# A minibinder against a Nudix hydrolase domain

The starting design was a 73-residue helical minibinder directed at a Nudix hydrolase domain-containing protein from the Patescibacteria group. All structures and binding outcomes described here were predicted by computer, and none was measured.

Target sequence: MNQSPDLVNEIIWEGKPIRFELYLSSDFSGISGASQVYAFVLDNQNRLLLVSPEDKKWNLPGGTIESGETYLETLKREVYEEAAIVIDEKTAKPFFYQKVLDKNKKNEWVLGTIQIRFVCRMTKQDKFVLDPGGNTKNQIFVPISELSQYLLWGGTTEFIKKNILNFLPE

Starting design: SKEDEEVKKDKEFVERFLKENPIENKEFKDVQLKFLKVYEEFEKTSGEEERKKLREELRKIQREILSYMGVIR

The predicted pose of the binder on its target:
């Protein structure tokens, strides 16, 4: 049985719609074609790690999967590069994946990429050092109730706030 | 024109987003309001060279809006 998305959101970019389909998931093993992994890293007060470049436009840590990496390897690498945070690997669990779709010339939705999202705890934070070639400069931990001040994704942020309490790692 | 219809769709999205989402970030709200203000000027402008410049400005502001949303760099 095909799974319907748990949330559909659309934006308009230069007159063209981009569609985001979010799927709550406890298992990513059947996914092919994922290009990016992002992390919901929680501290012991259930505050969420956000990162930003110098201009403080906040986002989740994460990025492109490098050749030969598993999702967990990408997760660990990106969080450490952007925040000097060592995740607690045994707590990492799936939260949702997101399909990003564009329109083709026939006005049909076509899958562009899939983005993987994990929730996990941290074990420690080392002294942050700017990554060569990277642009991340800032890190903050934000209460889940305040996420809409930082993650400016409209309905997607509200969906995250509603659902993340069911996915908190122990 | 095709370009005019594109910026109109961009404007309709910004209007809908502001209406449907309480904005808790002042800078993000300000850049969205800036888009709408420049769009008002675009609507009142009839010279094609001036309209082209305003469409380019609207495109720049839309890129800034999307940079706050973390969608495209």
């Amino acid at each position: 049985m095909n799974q319907s998305p748990d949330l559909v959101n659309e934006i308009i970019w230069e007159g063209k719609p981009i569609r985001f389909e979010l799927y709550l998931s406890s298992d990513f093993s059947g996914i092919s074609g994922a290009s990016q992994v992002y992390a919901f890293v929680l501290d012991n007060q259930n505050r969420l790690l956000l990162v930003s470049p110098e201009d403080k436009k906040w986002n989740l840590p994460g990025g492109t999967i490098e050749s030969g990496e598993t999702y967990l390897e990408t997760l660990k690498r990106e969080v450490y590069e952007e925040a000097a945070i060592v995740i607690d690997e045994k707590t990492a669990k799936p939260f949702f994946y997101q399909k990003v779709l564009d329109k083709n010339k026939k006005n049909e939705w076509v899958l562009g990429t899939i983005q993987i999202r994990f929730v996990c705890r941290m074990t420690k934070q080392d002294k942050f050092v700017l990554d060569p070639g990277g642009n991340t400069k800032n890190q903050i931990f934000v209460p889940i109730s305040e996420l809409s001040q930082y993650l400016l994704w409209g309905g997607t942020t509200e969906f995250i706030k509603k659902n993340i309490l069911n996915f908190l790692p122990e | 024109s095709k370009e005019d219809e594109e910026v109109k769709k961009d404007k309709e999205f910004v209007e809908r987003f502001l209406k449907e989402n309480p904005i808790e970030n002042k800078e993000f709200k300000d850049v969205q309001l800036k888009f709408l203000k420049v769009y008002e000027e675009f609507e009142k402008t009839s010279g094609e060279e001036e309209r082209k410049k305003l469409r380019e400005e609207l495109r720049k502001i839309q890129r800034e809006i999307l940079s706050y949303m973390g969608v495209i760099r």

The binder lay across three parts of the target. At a strand and the loop following it, binder F13 rested on I11 and I12, binder E6 and K9 touched G15, and binder D10 hydrogen-bonded to the backbone of E14 and G15. At a second target loop, binder F17 covered W153 and G154, while binder N25, F28 and Y68 gathered around L152. Finally, target K57 met E64, S67 and Y68 of the binder's third helix.

Each substitution was made in the best design so far, called the reference, and judged against it.

## E64Q

With E64Q, predicted affinity for the target was about the same. In the third helix, binder E64 had formed a salt bridge with target K57. Glutamine, similar in size but uncharged, made no lasting contact with the target. This salt bridge therefore seemed to contribute little, and the starting design remained the reference.

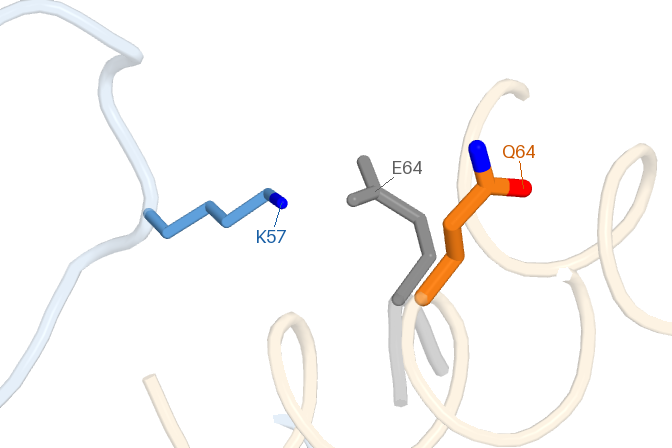
E64Q beside target K57, with the old side chain in gray, the new one in orange and the target in blue. Only one of the repeated predictions is pictured each time, with dashes for its possible hydrogen bonds; the text goes by what most predictions agree on, which may be fewer bonds.

## F28K

Following F28K, the target was predicted to be bound far more weakly than by the reference. Binder F28, in the second helix, had lain against target L152, and with lysine there the complex could not be modelled with confidence. A flexible, charged side chain was presumably a poor replacement for an aromatic ring beside leucine. The substitution was dropped.

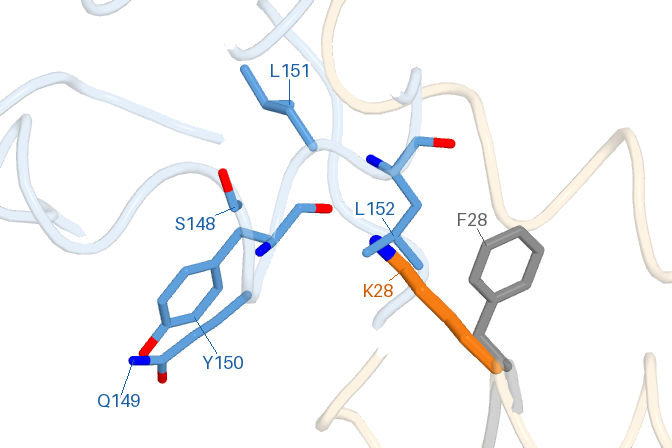
F28K laid onto the earlier design's pose, with target residues S148 to L152.

## K9L

The K9L mutant was expected to bind the target more avidly than the reference. Position 9, in the binder's first helix, touched target G15 both before and after. Glycine leaves the backbone open to close approach, and a compact nonpolar side chain may have covered it better than lysine did. K9L was carried forward as the new reference.

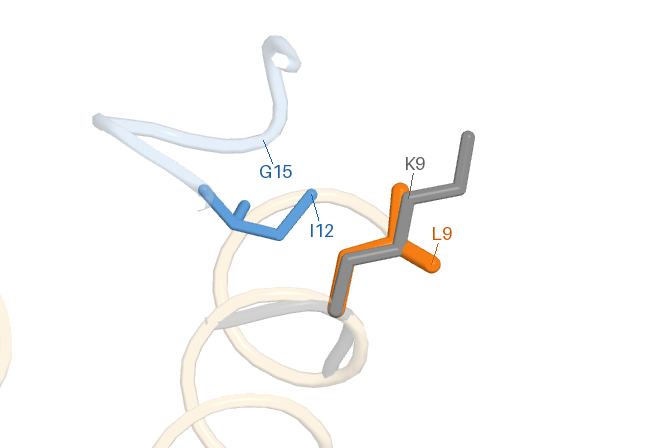
K9L with target I12 and G15.

## F13W

Modelled engagement of the target by the F13W variant was essentially unchanged. In the first helix, the tryptophan kept the phenylalanine's contacts with target I11 and I12 and added a hydrogen bond to the backbone of target E10. Binder M69 came to rest on target W153, while binder R63 gained contact with target W13 but lost its salt bridge to target E14. These changes may have offset one another, and F13 was retained.

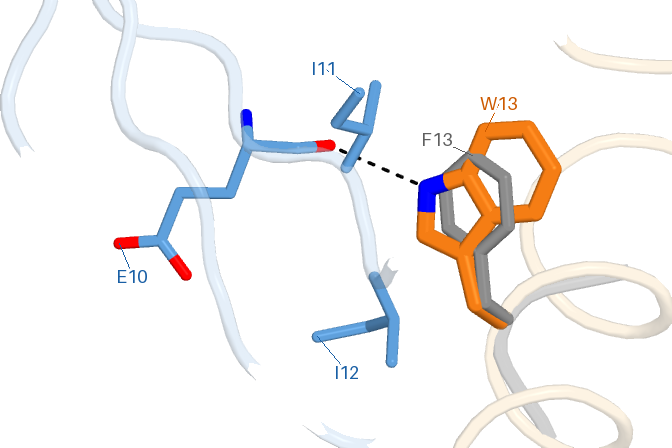
F13W with target E10, I11 and I12.

## F42L

The F42L variant showed reduced predicted binding. Neither side chain at this position in the second helix made steady contact with the target, so the interface offered no explanation. The larger ring may have supported the binder's own fold, and it was kept.

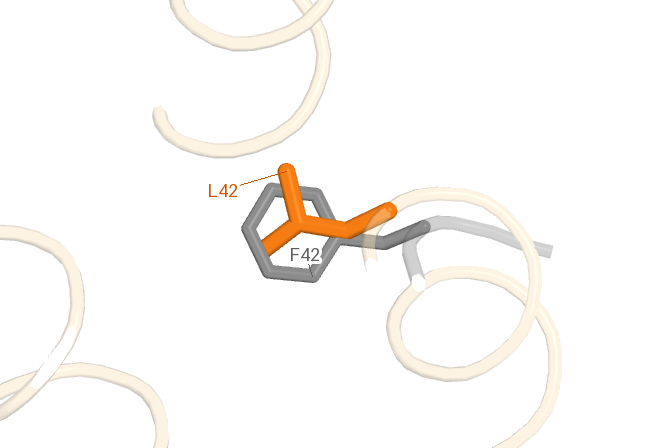
F42L, with no target residue close enough to be drawn.

## L9W

Computed affinity fell with L9W. Tryptophan still touched target G15, as leucine had, but nearby binder E6 lost contact with target E14. With leucine ranking above both lysine and tryptophan, the site appeared to suit a nonpolar side chain of moderate size. L9 stayed.

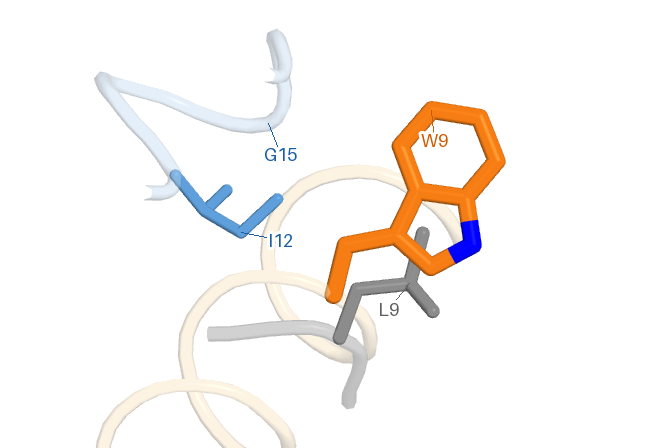
L9W with target I12 and G15.

## E6K

After E6K, the target was expected to be bound about as well as by the reference. Lysine lay against target E14 and G15 just as glutamate had in this first-helix position. Although the reversed charge might have been expected to attract E14, no salt bridge appeared. The reference was unchanged.

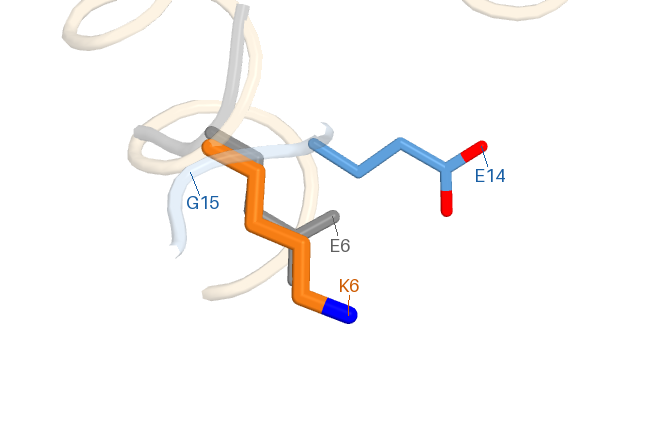
E6K with target E14 and G15.

## Y68L

The Y68L mutant was predicted to bind less avidly than the reference. From the third helix, tyrosine had reached both target K57 and L152, whereas leucine only grazed L152. The binder's tail found new contacts, I72 with target F20 and W153 and R73 with target Y38. The first helix, however, lost the contacts of E6 and L9 with the target's E14–G15 loop, and the hydrogen bond from D10 to the E14 backbone. The broad ring may have helped seat the whole binder, and it was retained.

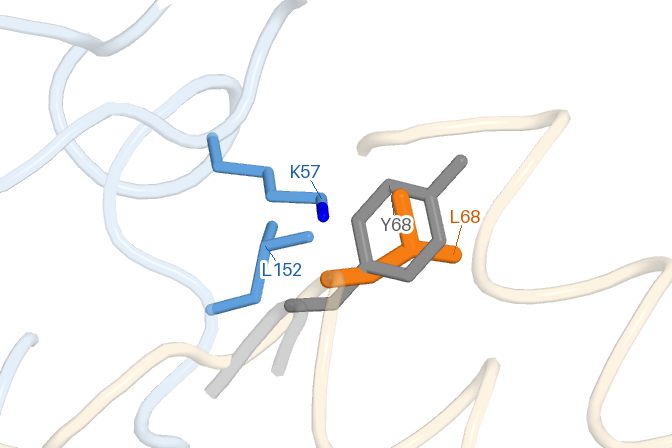
Y68L with target K57 and L152.

## N25S

Predicted engagement of the target waned with N25S. In the loop after the first helix, asparagine had touched target L152 and hydrogen-bonded to the backbone of target Q149. Serine kept only the L152 contact, probably being too short for the bond. Binder G70 gained a backbone hydrogen bond to target N59, but binder E6 and V71 lost contact with target E14 and I11, respectively. N25S was set aside.

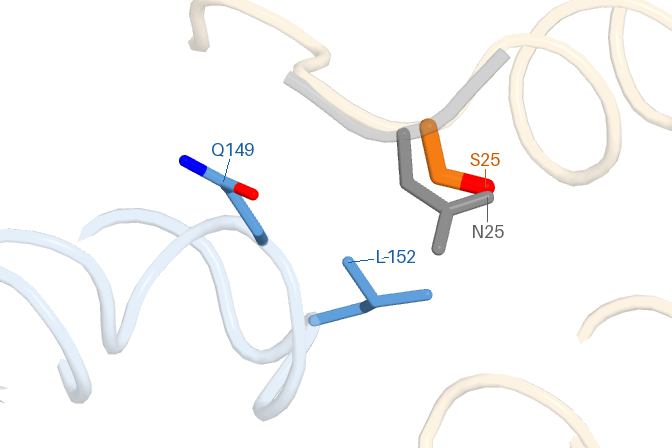
N25S with target Q149 and L152.

## E6Q

The E6Q variant showed weaker binding in the model. Glutamine touched target E14 and G15 as glutamate had, so the contacts did not account for the decline. Nor did simple loss of negative charge, since lysine had been tolerated here. E6 was kept.

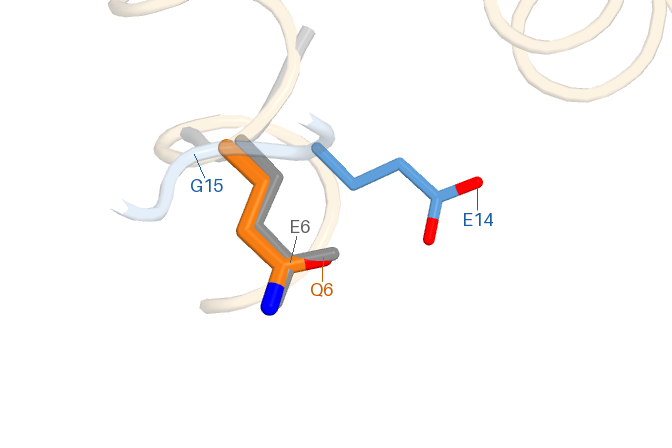
E6Q with target E14 and G15.

## E64Y

Predicted affinity worsened with E64Y. The salt bridge from binder E64 to target K57 gave way to a glancing contact by tyrosine. Glutamine had lost the same bridge without evident cost, so the bulk of the ring was the likelier problem. The substitution was not adopted.

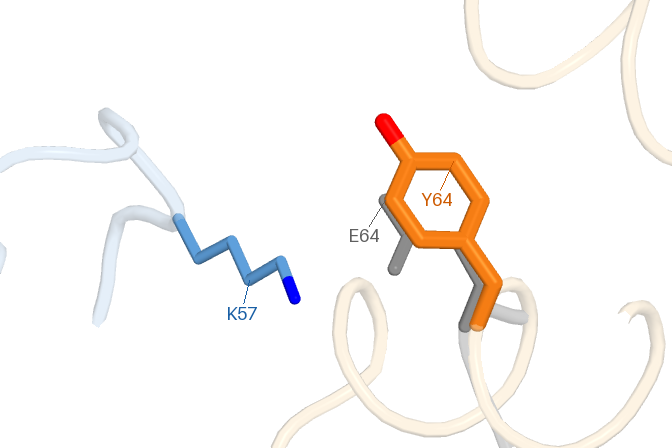
E64Y beside target K57.

## R16L

Following R16L, the target was predicted to be bound less well than by the reference. Neither arginine nor leucine at this position in the binder's first helix held a steady contact with the target. The cause was unclear, though an effect on the binder's own structure or surface charge was possible. Binder R16 stayed.

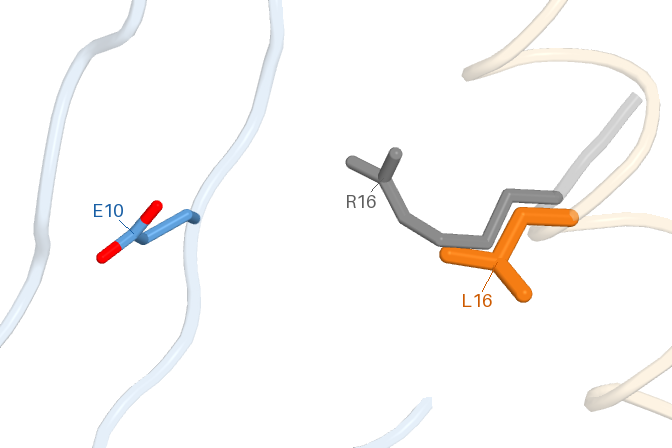
R16L in the binder, with target E10.

## E64D

The E64D mutant was expected to bind more avidly than the reference. Aspartate preserved the salt bridge to target K57 with a side chain one carbon shorter. Binder R63 lost its salt bridge to target E14, while the terminal binder R73 gained one to target E82 and a hydrogen bond to the backbone of target G62.

Since removing the K57 bridge with glutamine had mattered little, the benefit probably came from geometry: the shorter side chain may have let the third helix and tail settle differently. K9L+E64D became the reference.

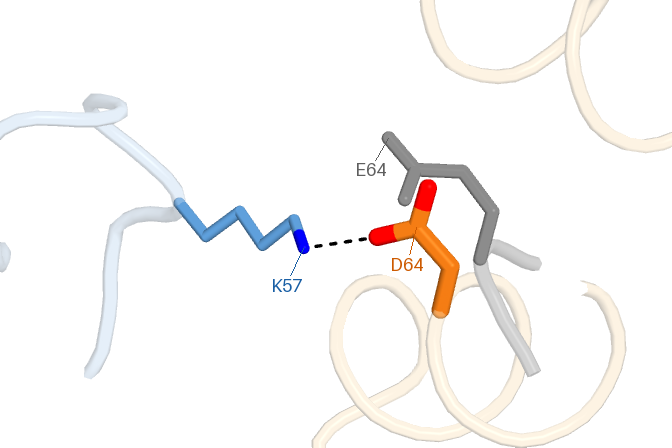
E64D beside target K57.

## E6Q revisited

Computed engagement of the target declined when E6Q was made in the new reference. Here binder E6 had also formed a salt bridge with target K16, which glutamine lost while still touching target E14 and G15. Binder R59 parted from target E14, and binder R73 lost its hydrogen bond to target G62. The missing bridge may have contributed, although glutamine had also fared worse before that bridge appeared. E6 was again retained.

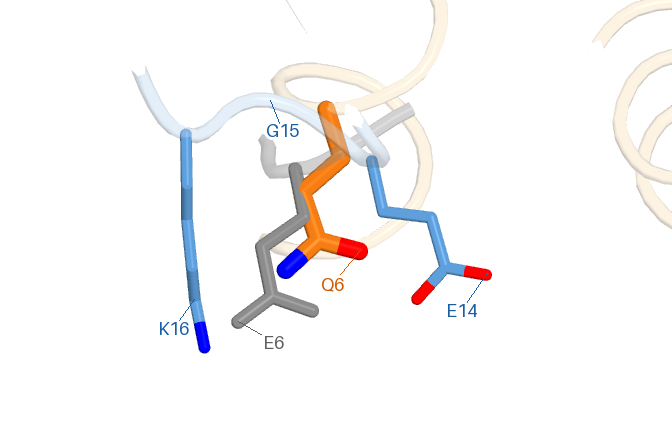
E6Q with target E14, G15 and K16.

## Y68L revisited

In this background, the Y68L variant showed greatly reduced predicted binding. Leucine again lost target K57 and scarcely reached L152. The salt bridge from binder D64 to K57 disappeared, as did the contacts of binder Q62 with target W13 and the E14 backbone. New hydrogen bonds from binder N21, N25 and S67, to target G155, Q149 and K57 respectively, evidently did not compensate. Tyrosine again seemed to hold the surrounding interface in place, and it stayed.

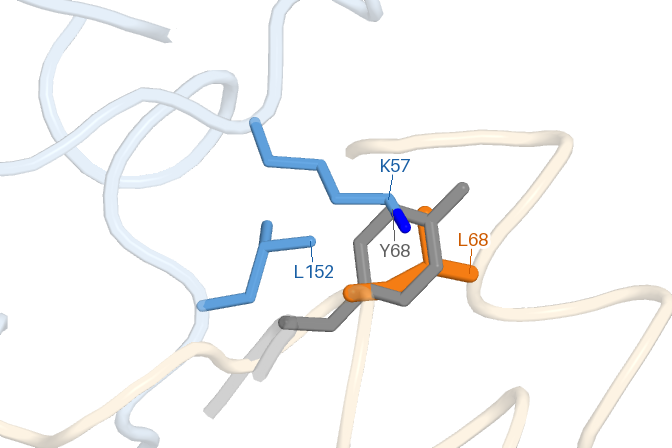
Y68L with target K57 and L152.

## R59L

Modelled affinity dropped with R59L. Binder R59, in the third helix, had lain against target E14, which leucine hardly reached. Binder E6 also lost contact with E14, although binder N25 and S67 gained hydrogen bonds to target Q149 and K57. A long, positive side chain plausibly suited this acidic neighbor even without a salt bridge. R59 was kept.

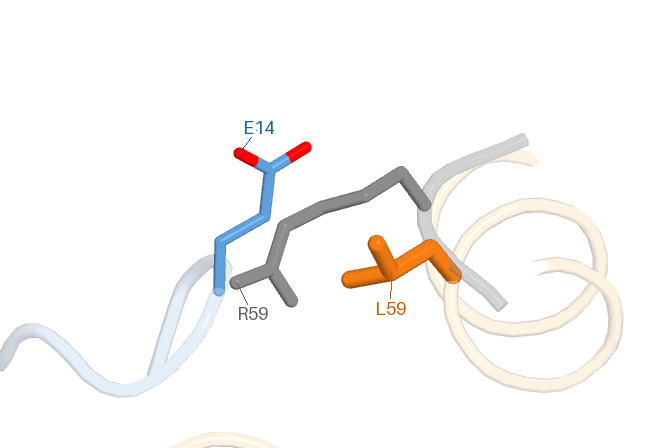
R59L beside target E14.

## F28L

After F28L, the target was expected to be bound far less well than by the reference. Leucine still touched target L152, but binder Q62 and V71 both lost contact with target W13, and binder S67 traded packing against target K57 for a hydrogen bond. Together with F28K, this suggested that nonpolar character alone was insufficient and that the ring's size and shape helped position the binder. F28L was discarded.

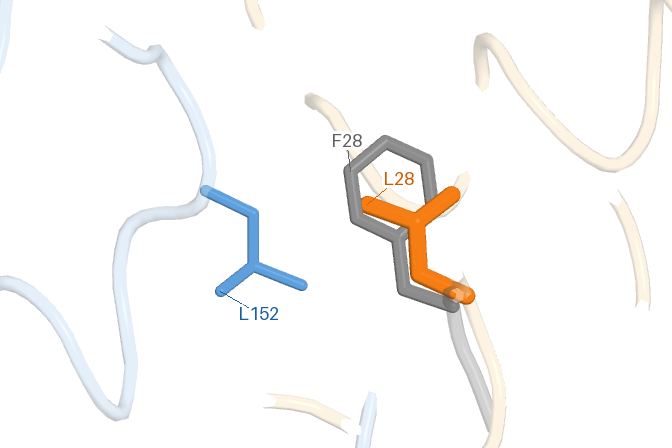
F28L beside target L152.

## The resulting design

The best design overall was K9L+E64D. It was predicted to bind far better than the starting design, and its interface was modelled with confidence.

Final design: SKEDEEVKLDKEFVERFLKENPIENKEFKDVQLKFLKVYEEFEKTSGEEERKKLREELRKIQRDILSYMGVIR

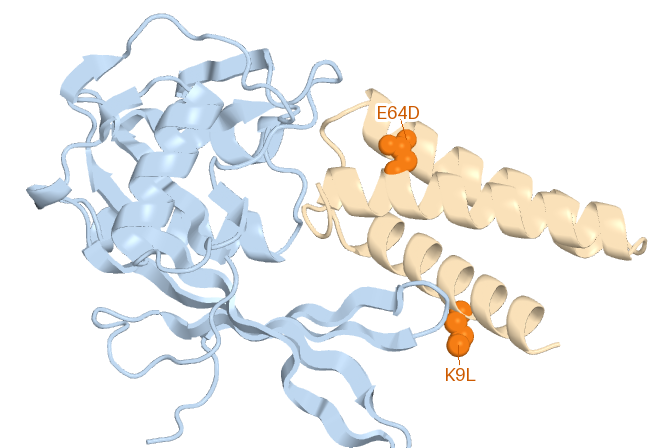
The whole final complex, with the target in pale blue, the binder in pale orange and the side chains that differ from the start as orange spheres.

## What this target wants from a binder

The predictions favored aromatic side chains around target L152, supplied by binder F28 and Y68, with the tyrosine also reaching target K57. The largest predicted losses came from replacing these rings. In the neighboring binder loop, N25 was preferred to serine.

Along the target segment from I11 to K16, the predictions favored leucine at binder position 9 over lysine or tryptophan, and accepted phenylalanine or tryptophan at 13. Glutamate at 6 was preferred to glutamine, with lysine tolerated, and arginine at 59 to leucine. Binder D10 and Q62 hydrogen-bonded to this segment's backbone, and L66, V71 and I72 covered target W13, though none of these was varied.

Opposite target K57, the predictions favored a short acidic side chain at binder position 64, which came with R73 reaching target E82. They argued against bulky rings at 9 and 64, and against leucine at 16 and 42, even though those two positions made no steady contact with the target.